# Fitting a helical minibinder to a bacterial PAS domain

The surface in question, on a bacterial PAS domain-containing protein, is one face of a β-sheet together with the helices and loops at its edges. Nonpolar and aromatic side chains line its middle, and charged ones lie around the rim. A 92-residue minibinder covers it, mainly with its first and third helices.

Target sequence: MRQGPHDELPIDRLFEESSDPVYIIDPPRDRIVEANAAGCRMLEYTREELLATPISDIHPAELPQLQTFFDVALADGANWTIALSCRTKSGKFLPTELALYLLDTGKELYVVGLLRDRSEHRG

Starting binder sequence: MRRRRMSKKVRRRAYKILESVRRAGRYEARLFGDDDFEKEFDESVEEALELVEEAVEEYEDGNEDKAERILIRAAIPLIIFLWRASRRPRRR

In silico complex, binder last:
């Protein structure tokens, strides 16, 4: 028996302990549903804070581009870009590599987001 | 009969999840992969089918939510693998 729309997301050691920032997101509701420790550290939020923060506040880049990025991922099952930046809680802007992957269970639709900080790869 | 119907639903969900992962793999292969990448990833997905069989068994015992959590649990490591493998310098 289910206890809520996202109670069925696996929270395990591999997710939590991965060094890659990983997020489970709900783009139509502009919400982060879950984030691992690396994801919280990268954006400088606690998990509780992230779940209460709209995605659009973290990506203050132009909203039409963000919306289009999500729409393509939802239609195609994945999308990838280096053109979007994140704003951390302290106000730092991070150039990022962002990928979204759709997980369709036939019952619920989850979007897995992965971020990589590009600021250390200056050419 | 009820057990049979629940098993069918879990199998359908398992195939949907694995198809989502395969879509992700095809996307990454188009952008970043080579011939070996796609083959190796498809083999990893096939290995995850053993977890699907475990989930079906749990479902037949009335554990639908547990079965779905096992399936989702199997998918996230595969996605992390995709993310790491597709961006390795040696492969690009």
């Amino acid at each position: 028996m289910r206890q809520g729309p996202h109670d069925e997301l696996p929270i395990d050691r591999l997710f939590e302990e991965s060094s890659d920032p990983v997020y489970i997101i709900d783009p139509p509701r502009d919400r982060i549903v879950e984030a691992n420790a690396a994801g919280c550290r990268m954006l400088e939020y606690t998990r509780e804070e992230l779940l209460a923060t709209p995605i659009s506040d973290i990506h203050p880049a132009e909203l039409p581009q963000l919306q289009t990025f999500f729409d393509v991922a939802l239609a195609d099952g994945a999308n990838w870009t280096i053109a979007l930046s994140c704003r951390t809680k302290s106000g730092k802007f991070l150039p990022t590599e962002l990928a979204l992957y759709l997980l369709d269970t036939g019952k619920e639709l989850y979007v897995v987001g992965l971020l990589r900080d590009r600021s250390e790869h200056r050419g | 009969m009820r057990r049979r119907r629940m098993s069918k639903k879990v199998r359908r969900r398992a195939y949907k999840i694995l198809e989502s992962v395969r879509r992700a793999g095809r996307y990454e292969a188009r952008l970043f992969g080579d011939d070996d990448f796609e083959k190796e990833f498809d083999e990893s997905v096939e290995e995850a089918l053993e977890l699907v069989e475990e989930a079906v068994e749990e479902y037949e015992d009335g554990n639908e939510d547990k079965a779905e959590r096992i399936l989702i649990r199997a998918a996230i490591p595969l996605i992390i693998f995709l993310w790491r493998a597709s961006r390795r310098p040696r492969r690009r």

All structures and binding outcomes here are computational estimates, and none has been measured. Each mutant is made from and compared with the baseline, the best design so far, which at first is the starting binder.

## Helix 1 and the edge of the sheet

Does Y27V strengthen the binder's hold on the target? No, predicted binding gets weaker. Binder Tyr27, in helix 1, lies against target Ala78, Asn79 and Trp80 and hydrogen-bonds to the Trp80 backbone. Valine keeps only the Ala78 contact, and binder Arg13 also loses touch with target Thr105 and Lys107. The likely cost is that contacts disappear with nothing gained in return.

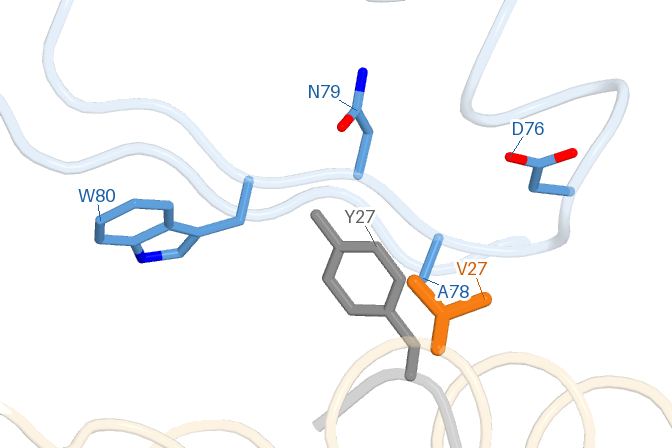
Y27V beside target Asp76, Ala78, Asn79 and Trp80, with the old side chain gray, the new one orange and target residues blue. Each close-up shows one of several predicted models, with close polar atoms joined by dashes; only those that persist from model to model count as bonds in the text.

True or false: A24V would boost the binder's affinity for the target. False; predicted affinity goes down. Binder Ala24 sits against target Tyr101, whereas valine, though larger, only grazes it. Helix 1 also loses hydrogen bonds from Ile17 to target Asp104 and from Arg23 to target Ala75, which suggests that the branched side chain disturbs the seating of the helix.

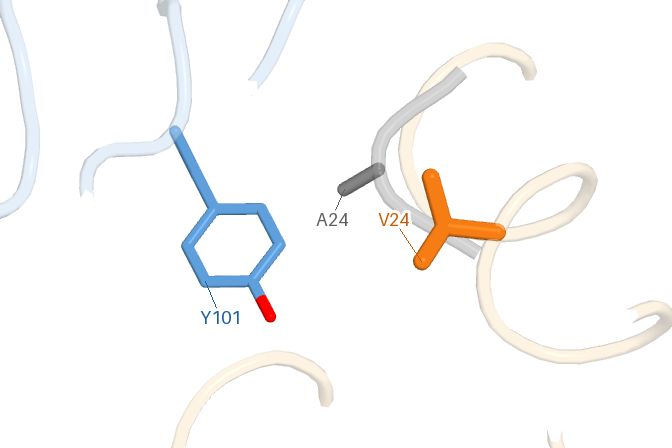
A24V beside target Tyr101.

## Helix 3, from the loop across the sheet

Is E68L deleterious to binding? Yes, it is predicted to be deleterious. Binder Glu68, in helix 3, touches and hydrogen-bonds to Thr105 in a target loop. Leucine rests against target Thr105 and Lys107, but its side chain offers neither a hydrogen bond nor a charge. Binder Arg23 and Tyr27 lose some contacts too.

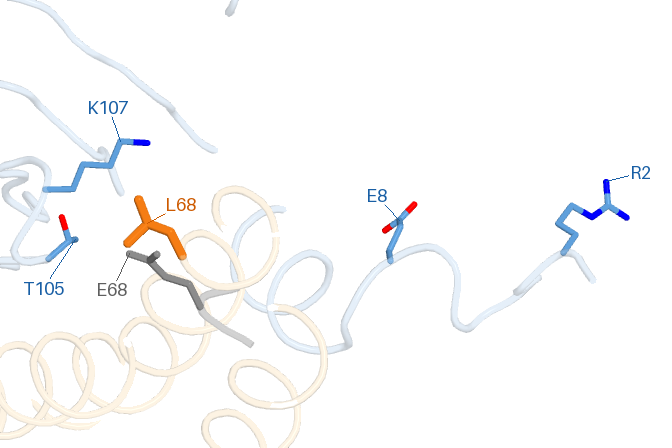
E68L with target Arg2, Glu8, Thr105 and Lys107.

Would you keep the E68D mutant or drop it? Either way; computed binding hardly shifts, and the baseline stays. The shorter aspartate gives up the hydrogen bond to target Thr105 and only brushes Lys107. That bond therefore looks dispensable, and what leucine lacks may instead be a negative charge near the target's lysine.

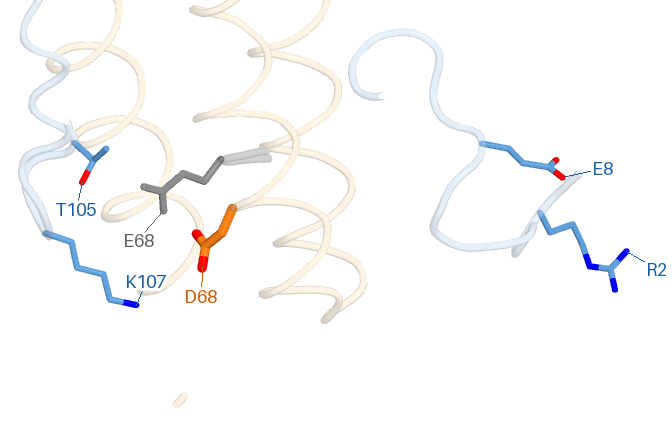
E68D with target Arg2, Glu8, Thr105 and Lys107.

Does I79D strengthen binding? No, predicted binding gets far weaker. Binder Ile79, in helix 3, nestles among Tyr101, Leu103 and Val112 on the target's sheet. The mutant yields no reliable bound structure, so its contacts cannot be read. Burying a carboxylate against this largely nonpolar patch would probably strip it of water without supplying a countercharge.

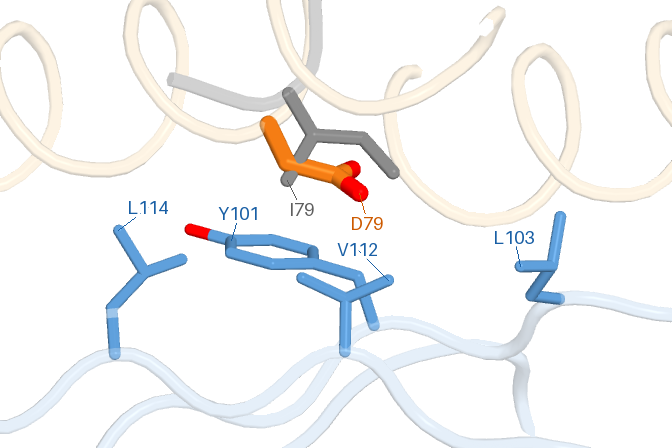
I79D with target Tyr101, Leu103, Val112 and Leu114.

True or false: I80D would raise affinity. False; modelled affinity falls steeply. Binder Ile80, the next residue along, rests on target Val22, and with aspartate the binder again cannot be placed with confidence. A plausible reason is that a nonpolar contact gives way to a negative charge, with target Asp20 nearby.

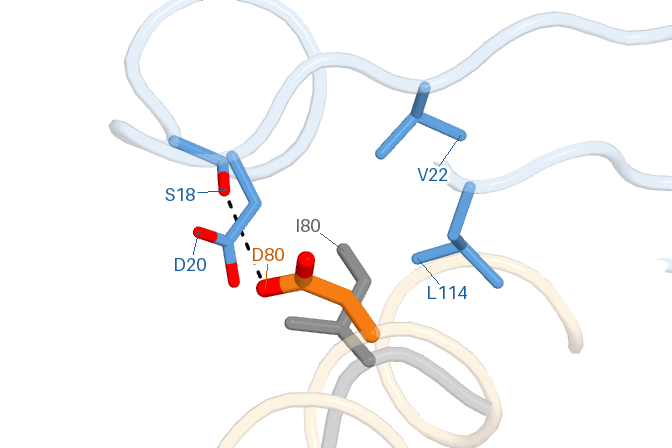
I80D with target Ser18, Asp20, Val22 and Leu114.

Is E68W deleterious to binding? Yes, the prediction is unfavorable. Tryptophan leans on target Lys107 but abandons glutamate's contacts with Thr105, and the backbone hydrogen bond between binder Ile17 and target Asp104 is lost. A large ring appears to be no substitute for the acidic group.

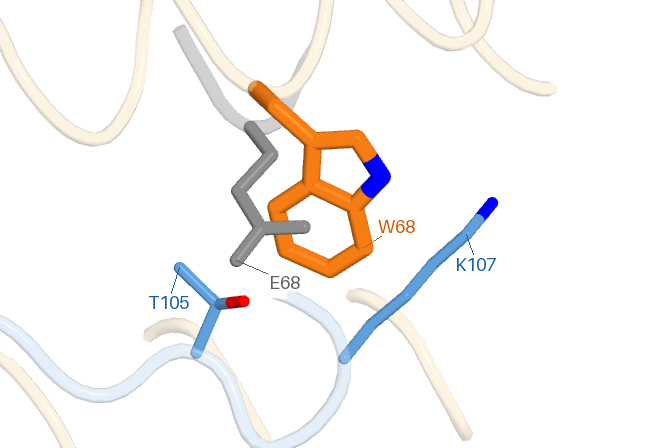
E68W near target Thr105 and Lys107, with the old binder laid onto the new pose.

Would you keep I80V or drop it? Drop it; predicted binding suffers. Valine is just one carbon smaller than isoleucine, yet firm contact with target Val22 becomes glancing contact with Ser18, Asp20, Val22 and Leu114. Binder Arg23 also loses its hydrogen bonds to the target backbone. Being nonpolar seems insufficient here without isoleucine's reach.

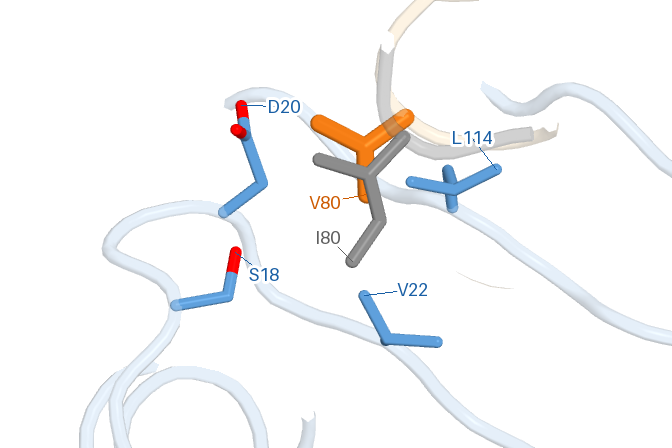
I80V with target Ser18, Asp20, Val22 and Leu114.

Does R73D strengthen binding? No, computed binding gets weaker. In this baseline, Arg73 of binder helix 3 only skims target Asp12. Aspartate touches target Ile11 but brings its negative charge close to Asp12, and the binder shifts. Helix 3 gains contacts with target Ile11 and Leu14, while binder Tyr27 loses its hydrogen bond to target Trp80. Repulsion between the acids may outweigh the added packing.

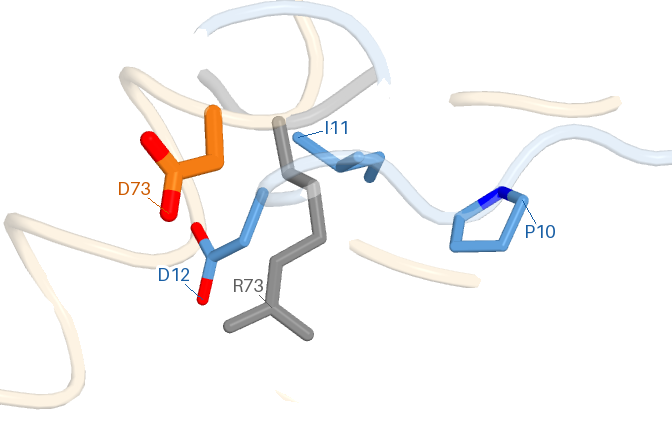
R73D with target Pro10, Ile11 and Asp12.

True or false: I79M would boost affinity. False; predicted affinity stays about level. Methionine meets the same target residues as isoleucine, namely Tyr101, Leu103 and Val112, and binder Pro77 picks up target Ile11. The patch evidently tolerates another nonpolar side chain of similar size, but the baseline keeps isoleucine.

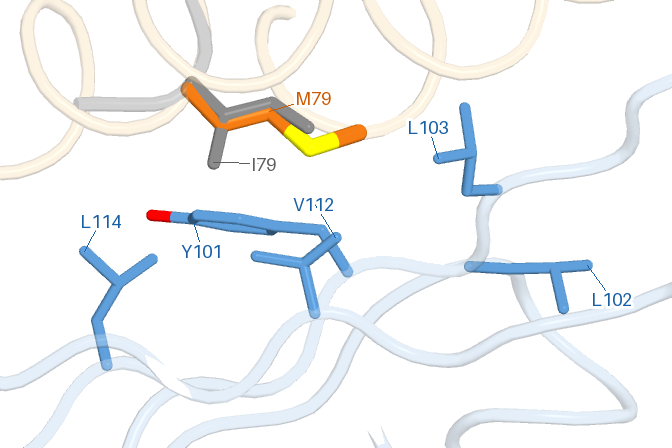
I79M with target Tyr101, Leu102, Leu103, Val112 and Leu114.

Is I80Q deleterious to binding? Yes, it is expected to be. Glutamine still reaches target Val22 and adds a hydrogen bond to Ser18. However, binder Tyr27 loses its hold on target Trp80, and binder Trp83 no longer packs against target Asp20. Taken with aspartate and valine, this suggests that binder position 80 needs both length and nonpolar character.

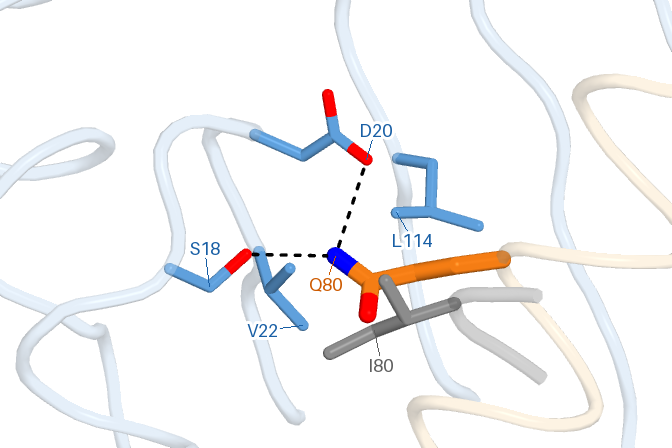
I80Q with target Ser18, Asp20, Val22 and Leu114.

## The margins of the site

Would you keep Y27S or drop it? Either way; modelled binding is about unchanged, and the baseline retains tyrosine. Serine makes no lasting target contact, giving up Ala78, Asn79 and Trp80. Elsewhere, though, binder Leu51 and Glu54 meet target Leu9, and binder Ile76 meets target Val112. These gains, absent with valine, may offset the loss, although the contacts do not explain why serine brings them about.

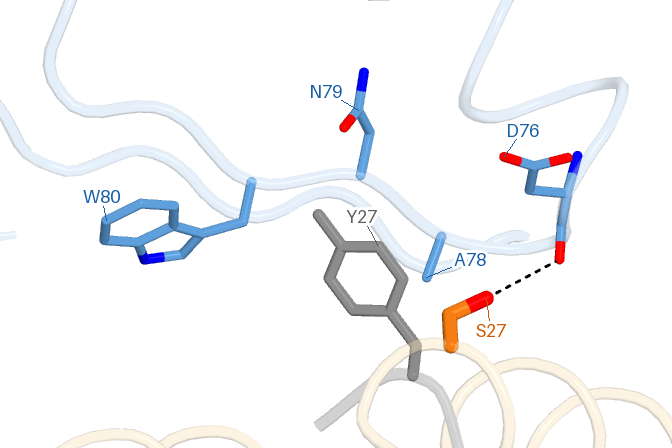
Y27S with target Asp76, Ala78, Asn79 and Trp80.

Does E68Q strengthen binding? No, it is predicted to weaken it. Glutamine has nearly the shape of glutamate but no charge. It loses the hydrogen bond to target Thr105 and only brushes that residue and Lys107, while binder Lys16 and Ile17 lose contacts with target Gly106 and Asp104. Leucine, tryptophan and glutamine all fall behind while aspartate holds level, so negative charge is the simplest explanation.

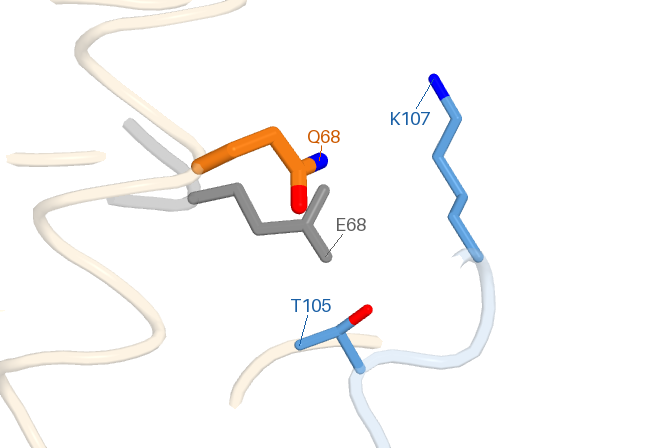
E68Q near target Thr105 and Lys107, with the old binder laid onto the new pose.

## The sheet face and its neighboring helix

True or false: I79F would boost affinity. True, predicted affinity goes up, and I79F joins the baseline. Phenylalanine keeps isoleucine's target partners, Tyr101, Leu103 and Val112. Nearby, binder Ile76 gains target Val112 while binder Ala75 loses target Leu103. Since its partners are unchanged, the ring presumably fills the same nonpolar patch more fully than isoleucine or methionine does.

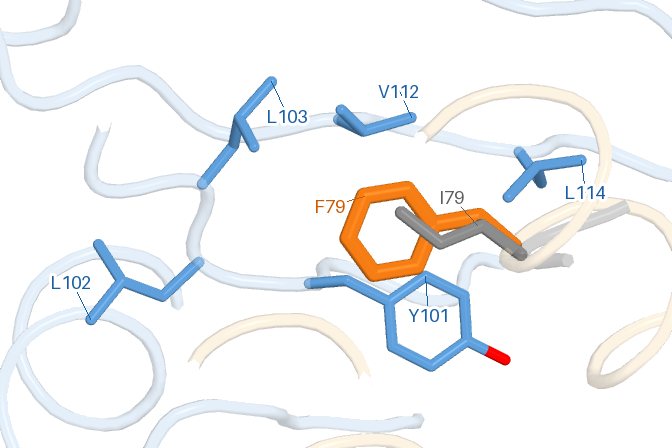
I79F with target Tyr101, Leu102, Leu103, Val112 and Leu114.

Is R73Y deleterious to binding? No; it is predicted to be advantageous, and the baseline becomes R73Y+I79F. With Phe79 in place, binder Arg73 touches target Ile11 and forms salt bridges with Asp12 and Glu34. Tyrosine trades those bridges for packing against target Ile11, Asp12, Phe15 and Ile24. Exposed salt bridges compete with water, so covering nonpolar surface may be worth more, and tyrosine avoids the like charge that aspartate brings.

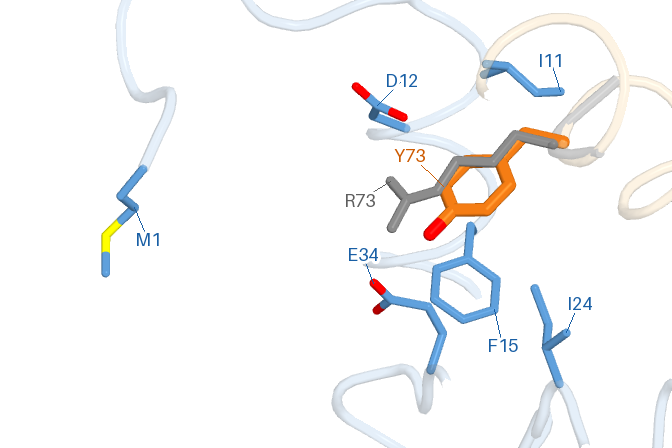
R73Y with target Met1, Ile11, Asp12, Phe15, Ile24 and Glu34.

## Helix 1 beside the loop

Would you keep R13Y or drop it? Drop it; computed binding suffers. Binder Arg13 lies along target Thr105 and Lys107, despite sharing the lysine's positive charge. Tyrosine removes that pairing of like charges but scarcely reaches Thr105. The packing of the long, flexible arginine seems to be worth more than any repulsion costs.

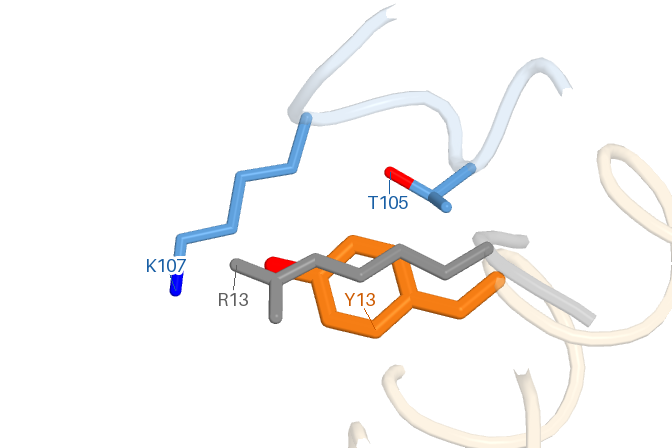
R13Y with target Thr105 and Lys107.

Does I17M strengthen binding? Yes, it strengthens predicted binding and is carried into the baseline. Binder Ile17 touches target Leu103 and Thr105 and shares a backbone hydrogen bond with Asp104, and methionine keeps only that bond. Around it, binder Arg13 gains target Gly106, binder Leu71 gains target Thr105, and binder Glu64 forms a salt bridge with target Lys107. The charge of binder Arg13 no longer crowds that lysine, though binder Lys16 loses a salt bridge to target Asp104. Methionine's own contacts do not explain the gain, which may come from a better fit of its neighbors around the loop.

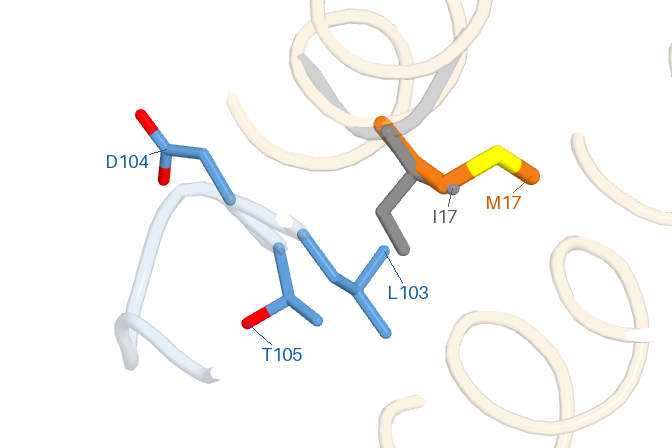
I17M with target Leu103, Asp104 and Thr105.

## Helix 3 at the charged rim

True or false: R87H would boost affinity. False; predicted affinity drops sharply. Binder Arg87 lies against target Arg116, like charges notwithstanding. Histidine keeps that contact and hydrogen-bonds to target Glu97 and Arg116, so local contacts do not account for the drop. Far away, binder Lys16, Ser20 and Arg23 lose contacts with target Gly106, Leu103 and Ala75 respectively, hinting that helix 1 sits less well.

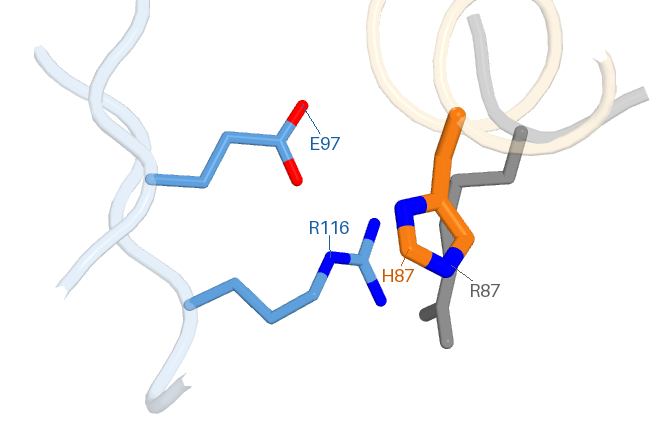
R87H with target Glu97 and Arg116.

## The interface as a whole

The best design is I17M+R73Y+I79F. Its interface is modelled with confidence, and it is predicted to bind far better than the starting binder.

Final binder sequence: MRRRRMSKKVRRRAYKMLESVRRAGRYEARLFGDDDFEKEFDESVEEALELVEEAVEEYEDGNEDKAERILIYAAIPLFIFLWRASRRPRRR

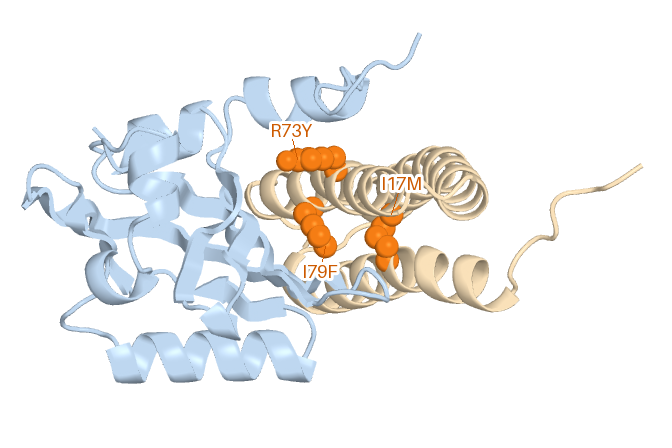
The whole final complex, with the target pale blue, the binder pale orange and the side chains changed by I17M+R73Y+I79F as orange spheres.

The predictions favor a binder whose helix 3 lays well-fitted nonpolar side chains across the sheet. Binder position 79 does best with phenylalanine against target Tyr101, Leu103 and Val112. Binder position 80 prefers isoleucine on target Val22 to the shorter or polar alternatives, and position 73 favors tyrosine against target Ile11 and Phe15. Aspartate is disfavored at all three, most severely at 79 and 80. Binder Ile76 and Trp83 also make broad contact, though no mutant tests them.

Around this core, the predictions favor an acid at binder position 68, methionine at 17, a small alanine at 24, and arginine at 13 and 87 even beside positive target residues. At binder position 27, tyrosine and serine both serve, while valine falls short. They caution against judging a mutation by one new hydrogen bond or one relieved repulsion, since either can come with lost contacts and weaker predicted binding.